Scientist: The target is UPF0292 protein TON_0187 from Thermococcus onnurineus: MYAENYKRFEELIDKLREFEGAIIVEGPRDEVALRNLGVRAEIIRLSRLPLSEIALIASSYGEVMILTDFDRKGEELARKLLRYLEGYPCRVDSETRKELKRIAKKDIKGIEDLYGLYLKVISVSDPHLEGIR

The starting nanobody, numbered sequentially along its chain, is: QVQLVESGGGLVQAGGSLRLSCAASGFTSSLGLMAWFRRAPGKEREFVAAIILRNDRLFYTDSVKGRFTISRDHAKNTVSLQMNSLRPEDTAVYYCAAAMFSPSGTNPKLYWGQGTRVTVSA

Computed backbone of the complex, before any changes:
């Protein structure tokens, strides 16, 4: 990750920590990564249920963020989920995933690796590791 | 044990009305949403209407807007679907569905009723 994106990456992580709706992820390792980052939102994992039903469940939280992986499959899942969610009574954040993909896709393939990347970023520039006054 | 019981289905002529009810029981946590789906012969189950129980926000699929009304009884966990101006295309088995606010770390789940048949004759 280019150093010019470190600040934006940390801002996106803070945005995740502050999010209070439901976050849709592909699997349990993605959920673990988000919890390790301090995300407190409800996390909904994809399952055998149709995507329309996953989207309906997520919409019951009022605000929904889509955080599927950055590969071709994850992009297609995000597109389908967005289409369903737009038909349901909720607000949808599809942009956080796009921003994370743009700045982090060279380093990681998806959400399950996000915590490891965060630790790497803060170990270089974190005031906590440099002796916070 | 979560249970959803639909009632009110039947045979009706086009232009007529029916009122479906769904009673929910056995919940240990707050319901987040109740919804109606339907399955016509030879088709996939499709969304019809929903109510978000936290704020009573309503949603309808386009084909039923202005004809169907979803409502709830706050004293009971009961949701109704008033179906007016029925058309033969509305013929289907109608299913009640419910989602609960569940703890993080569990797979999402919709709870389903067994369905009630609605037949709309020309």
């Amino acid at each position: 990750m280019y150093a010019e994106n470190y600040k934006r990456f940390e801002e996106l992580i803070d945005k995740l920590r502050e999010f209070e709706g439901a976050i849709i992820v592909e699997g349990p390792r993605d959920e673990v990564a988000l919890r390790n980052l301090g995300v407190r939102a409800e996390i909904i994992r994809l399952s055998r249920l149709p995507l329309s039903e996953i989207a309906l469940i997520a919409s019951s939280y009022g605000e929904v963020m889509i955080l599927t992986d950055f590969d071709r499959k994850g992009e297609e899942l995000a597109r389908k989920l967005l289409r369903y969610l737009e038909g349901y009574p909720c607000r949808v954040d599809s942009e956080t995933r796009k921003e994370l993909k743009r700045i982090a896709k060279k380093d990681i393939k998806g959400i399950e690796d996000l915590y490891g990347l965060y630790l790497k970023v803060i170990s270089v520039s974190d005031p906590h590791l440099e002796g916070i006054r | 044990q979560v249970q959803l019981v639909e009632s009110g289905g039947g045979l009706v002529q086009a232009g007529g009305s029916l009122r479906l009810s769904c009673a929910a029981s056995g919940f240990t946590s707050s319901l987040g949403l109740m919804a109606w789906f339907r399955r016509a012969p030879g088709k996939e189950r499709e969304f019809v209407a929903a109510i978000i129980l936290r704020n009573d926000r309503l949603f309808y699929t386009d084909s039923v807007k202005g004809r169907f009304t979803i409502s709830r009884d706050h004293a009971k966990n009961t949701v109704s679907l008033q179906m007016n101006s029925l058309r033969p295309e509305d013929t289907a088995v109608y299913y009640c569905a419910a989602a609960m606010f569940s703890p993080s770390g569990t797979n999402p789940k919709l709870y389903w009723g067994q369905g009630t048949r609605v037949t709309v004759s020309a």

Colleague: Every structure and outcome here reflects a computed picture of the interface, with nothing measured in a lab.

Scientist: Step one makes N107D, K109W and L110R in the binder's CDR3 loop. What happens?

Colleague: The start has no reliable placement on the target, so the old residues have no assignable contacts. Predicted binding stays just as poor, and the start remains the running best.

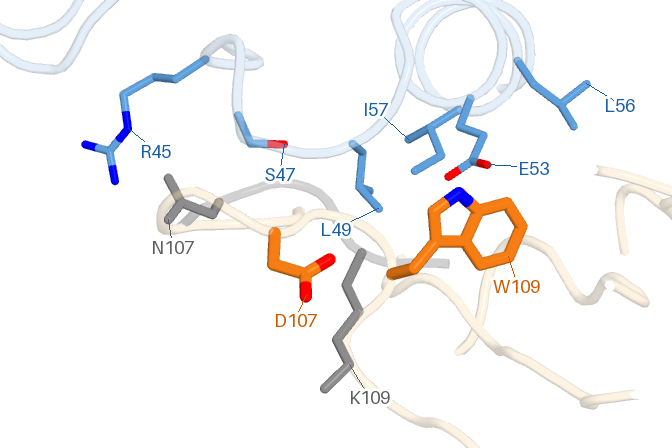
Binder changes K109W and N107D, with old side chains gray, new ones orange, and target residues including R45, E53 and I57 blue. Only one of the repeated predictions is pictured each time, with dashes for its possible hydrogen bonds; the discussion ignores those that don't recur across predictions.

Scientist: What about I52K in CDR2, with S104G, T106D and N107D in CDR3?

Colleague: It fares equally poorly in silico. The binder finds no definite position with or without these added charges.

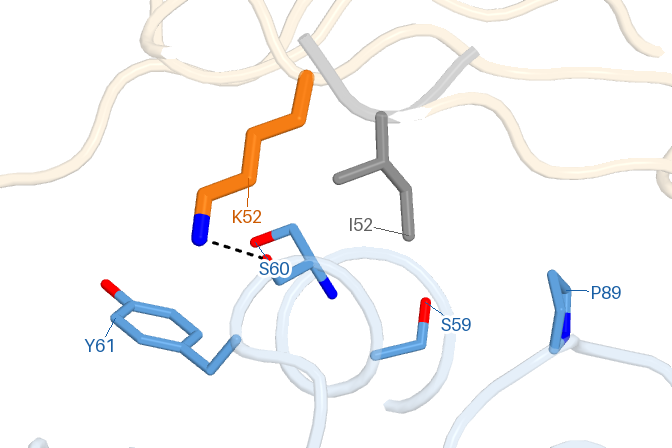
Binder change I52K beside target S59, S60, Y61 and P89.

Scientist: And L33F in CDR1, with F101L and G105Q in CDR3?

Colleague: Computed binding is no better than the start's. Adding an aromatic ring to one loop and removing one from another leaves the docking uncertain.

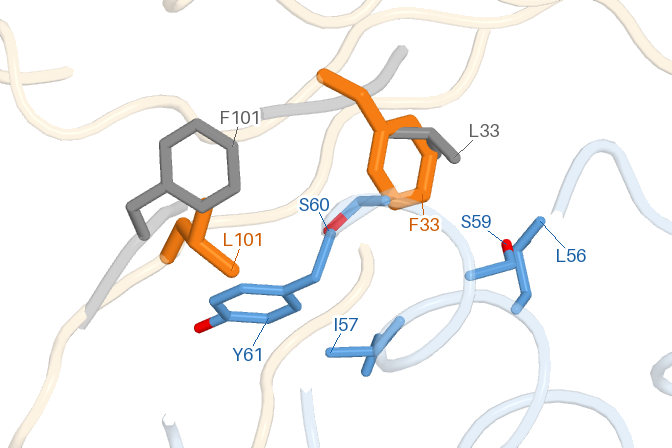
Binder changes L33F and F101L with target L56, I57, S60 and Y61.

Scientist: Suppose R54L in CDR2 joins G105H and K109M?

Colleague: Predicted binding is unchanged. Two positive side chains become hydrophobic, but no dependable interface appears.

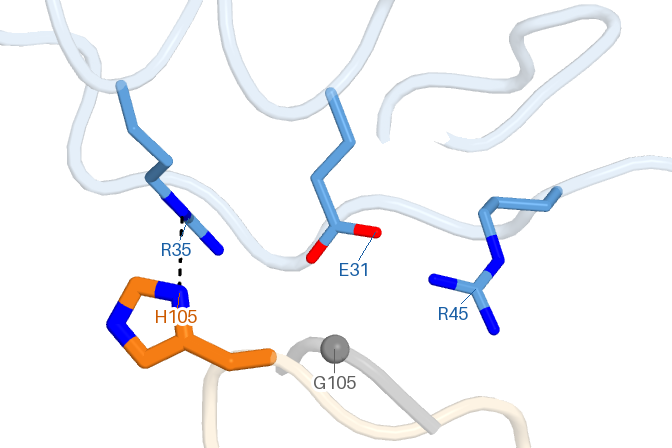
Binder change G105H near target E31, R35 and R45.

Scientist: How do F101L, S104G and L110M do together?

Colleague: They match the start's poor showing by the score, and the complex is still too uncertain to interpret.

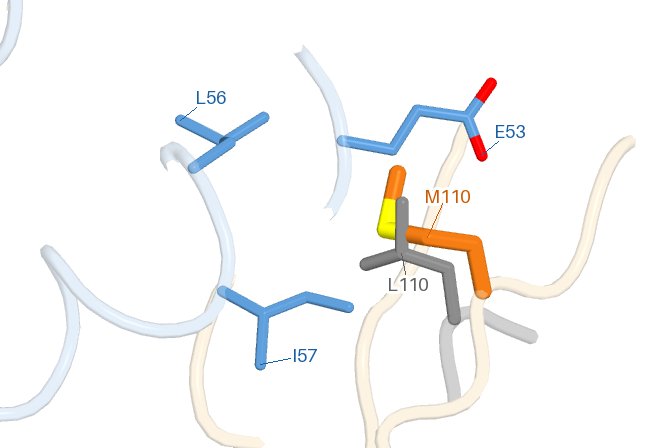
Binder change L110M with target E53, L56 and I57.

Scientist: What if R54N and R57L replace both CDR2 arginines, alongside F101A and S104H?

Colleague: Computed binding stays low. With no settled arrangement, this says little about any one position.

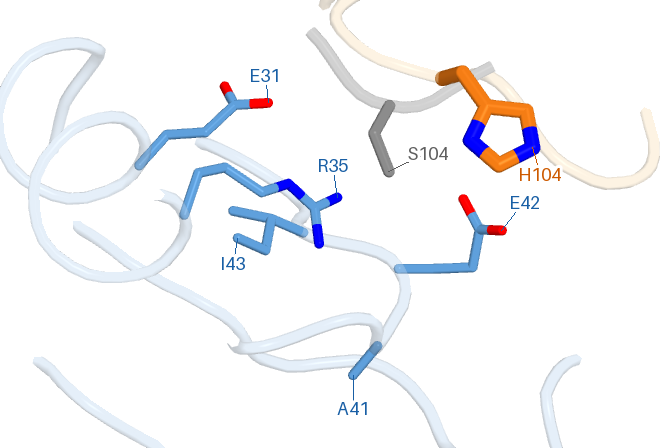
Binder change S104H near target E31, R35 and E42.

Scientist: What comes of G105S, K109E and L110M?

Colleague: The variant performs about like the start in silico. Reversing the charge at 109 in this company leaves the placement unresolved.

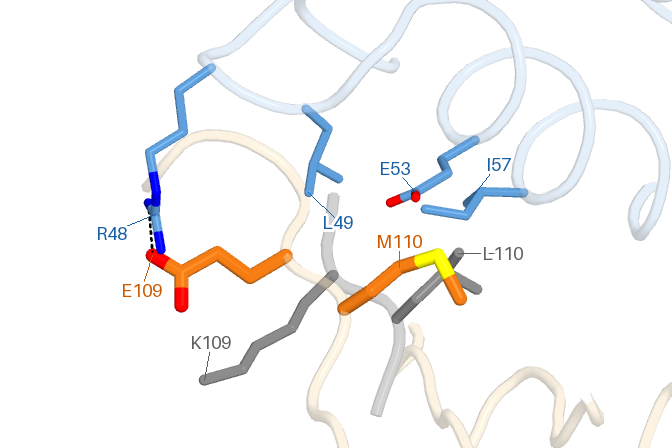
Binder changes L110M and K109E with target R48, L49, E53 and I57.

Scientist: And T106S with K109E and L110M?

Colleague: Predicted binding hardly moves, and there are still no trustworthy contacts. The start remains the running best.

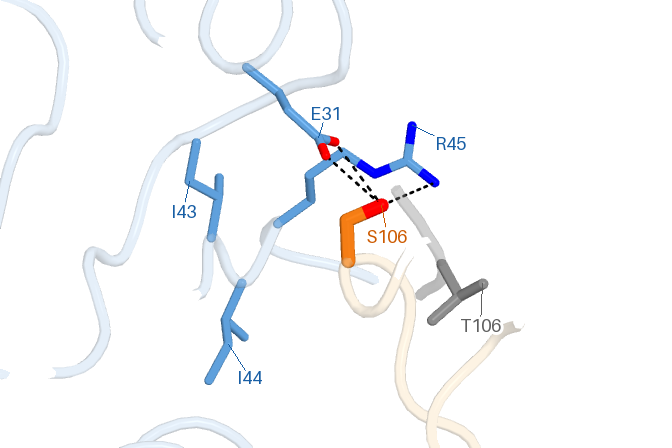
Binder change T106S near target E31, I43, I44 and R45.

Scientist: This step combines S102G, S104R and K109E in CDR3. How does it compare?

Colleague: The old residues have no assignable partners. Predicted binding is improved, and all three changes enter the running best. The binder now has a defined position, where its R104 rests against target R35 and hydrogen-bonds to the backbone of target R40. Binder G102 and E109 make no persistent contact.

Arginine's reach may help, although it brings two positive charges close together, and glycine may let the loop bend differently. No change is isolated, so none can take the credit.

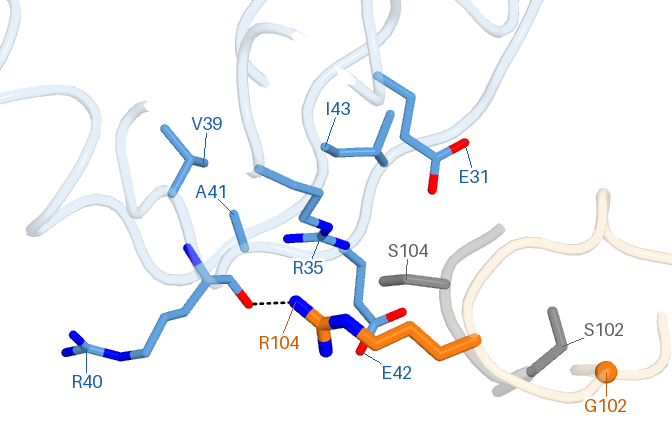
Binder changes S104R and S102G with target R35, R40 and E42.

Scientist: What about L33V and A35M in CDR1, plus N107L?

Colleague: Binder L33 lies against target L56, which binder A35 just grazes, and binder N107 leans on target R45. Computed binding goes down sharply, so the changes are dropped. The defined placement is lost. Valine may be too short to cover target L56, methionine may crowd it, or leucine may suit target R45 poorly, but these possibilities cannot be separated.

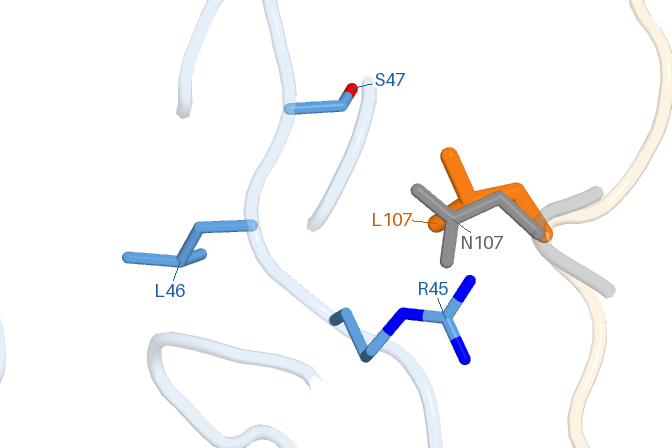
Binder change N107L beside target R45, L46 and S47.

Scientist: How does the running best respond to T106S, N107E and L110M?

Colleague: Binder T106 brushes target R45, binder N107 rests on it, and binder L110 meets target L49 and E53. The variant is predicted to bind more weakly and is set aside. Its position becomes uncertain, leaving no contacts to explain why. A glutamate near an arginine looks attractive, but opposite charges alone guarantee nothing.

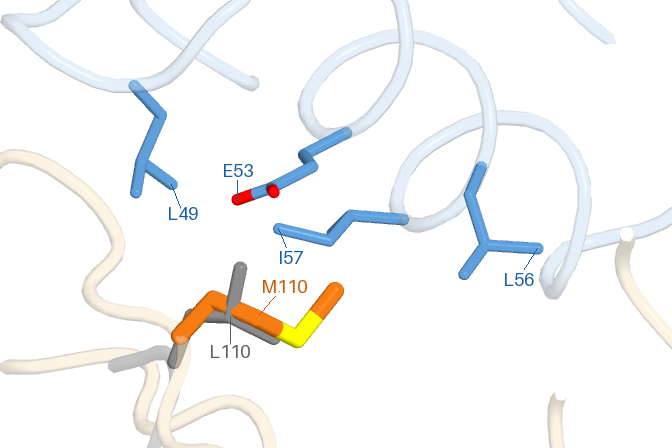
Binder change L110M with target L49, E53, L56 and I57.

Scientist: What about one change in each loop, G32L, R57I and T106S?

Colleague: Binder G32 has no steady partner, R57 hydrogen-bonds to the backbone of target P89, and binder T106 lightly touches target R45. This variant outperforms the running best in silico and replaces it.

Binder L32 now sits against target Y61, and binder I57 against target P89, while binder S106 keeps the light touch. Both target rings offer nonpolar surfaces, so covering them with hydrophobic side chains plausibly helps. Elsewhere, binder N107 gains contact with target I44, and binder R104 loses both its like-charge proximity to target R35 and its bond to target R40. The gain belongs to the set as a whole.

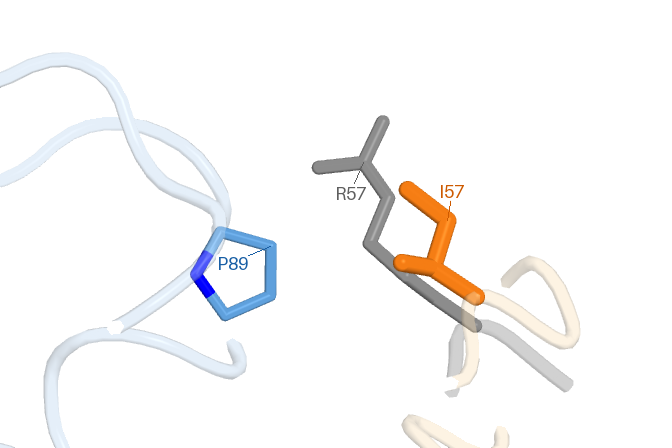
Binder change R57I beside target P89.

Scientist: What follows from R54L, F59W and N107Y?

Colleague: Binder R54 hydrogen-bonds to the backbone of target S60 and Y61, and binder F59 lies on target L56, Y88 and P89. Binder N107 touches target I44 and R45, bonding to the latter's backbone. Predicted binding is essentially unchanged, so the running best stands.

Binder L54 only skims target S60, but W59 bonds to the backbone of target G87 and covers target G87 through P89. Binder Y107 lies along target R45, L46 and S47. The backbone of binder G105 gains a bond to target E31, and binder R104 returns to the like-charged target R35. Gains and losses may roughly cancel.

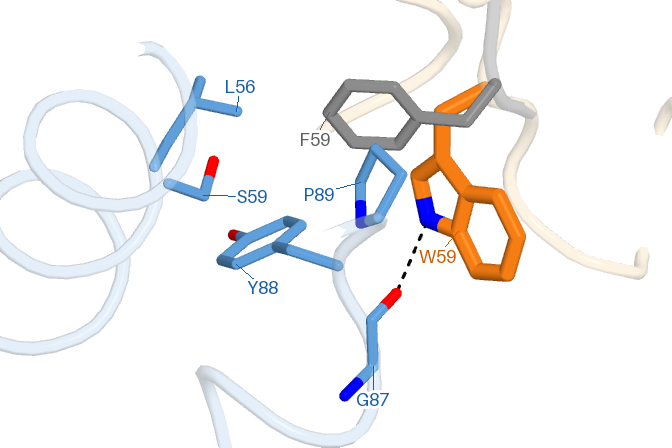
Binder change F59W with target L56, G87, Y88 and P89.

Scientist: And L32P, F101L and N107D?

Colleague: Binder L32 and F101 both contact target Y61, while binder N107 holds target I44 and R45. The result is about level by the score, and the changes are not kept.

Binder P32 grazes target S60, L101 meets target E42, and D107 forms a salt bridge with target R45. However, that arginine now lies near binder R104 and loses its bond to the backbone of binder G105, which may offset the bridge. Binder F37 shifts from target L56 to E53, binder A99 gains target I57, and binder L33 leaves target S60.

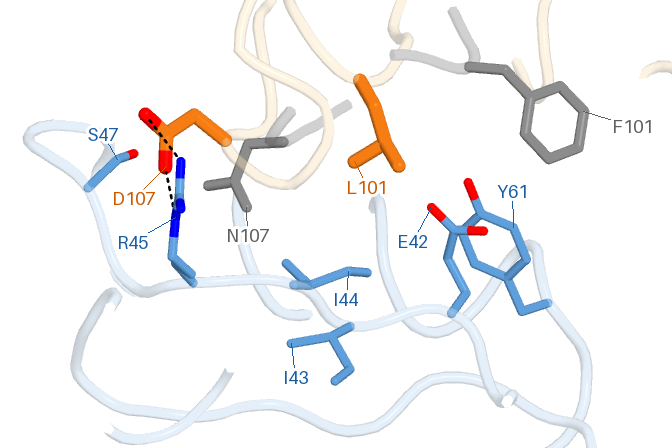
Binder changes N107D and F101L with target E42, I44, R45 and Y61.

Scientist: How about F101V, G102S, G105S and L110M?

Colleague: Binder F101 rests on target Y61, G102 has no lasting contact, and G105 bonds through its backbone to target R45. Binder L110 meets target E53 and I57. Computed binding goes up by a large margin, and all four changes are carried forward.

Binder V101 only brushes target Y61, the restored S102 still has no steady partner, and S105 and M110 keep their predecessors' contacts. Binder A99 gains target I57, while binder L33 loses target S60 and binder N107 loses target I44. These contacts do not explain so large a gain. Replacing two glycines may stiffen CDR3, but that is an inference. G105S and L110M also appear in variants that gain nothing, so context seems to matter.

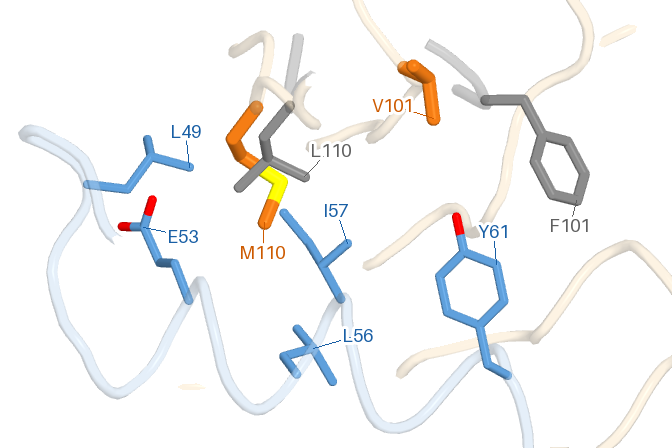
Binder changes L110M and F101V with target E53, I57 and Y61.

Scientist: Which design is best overall?

Colleague: That one, which is predicted to bind far more tightly than the start. It carries G32L, R57I, F101V, S104R, G105S, T106S, K109E and L110M: QVQLVESGGGLVQAGGSLRLSCAASGFTSSLLLMAWFRRAPGKEREFVAAIILRNDILFYTDSVKGRFTISRDHAKNTVSLQMNSLRPEDTAVYYCAAAMVSPRSSNPEMYWGQGTRVTVSA

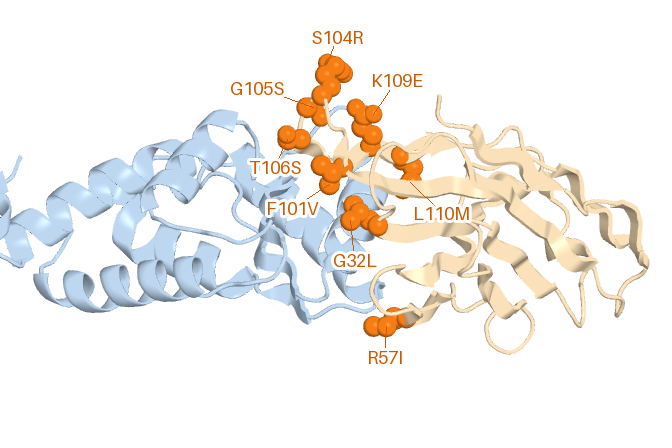
The final complex, with the target pale blue, the binder pale orange, and side chains that differ from the start as orange spheres.

Scientist: So what does this target want from a binder?

Colleague: The predictions favor hydrophobic cover for its helical face. Binder L33 and framework residues F37 and F47 meet target L56, while binder L33, A99, P108 and M110 surround target I57. Binder I52 covers target S60, and binder L32 covers target Y61. Nearby, the binder's aliphatic I57 and aromatic F59 share target P89.

Polar contacts complete the modelled interface. The binder's framework R45 forms a salt bridge with target E53, and binder R54 bonds to the backbone of target S60 and Y61. Target R45 takes hydrogen bonds from binder N107 and the backbone of binder S105. Several of these positions are never varied, so their roles rest on the structure alone.

The predictions disfavor L33V with A35M and N107L, and also the combination containing N107E. Asparagine is the best-supported choice at 107, although aspartate and tyrosine are tolerated in other combinations. Variants with larger aromatics or an added salt bridge bring no net computed gain, so the predictions favor preserving the hydrophobic cover and judging CDR3 changes together.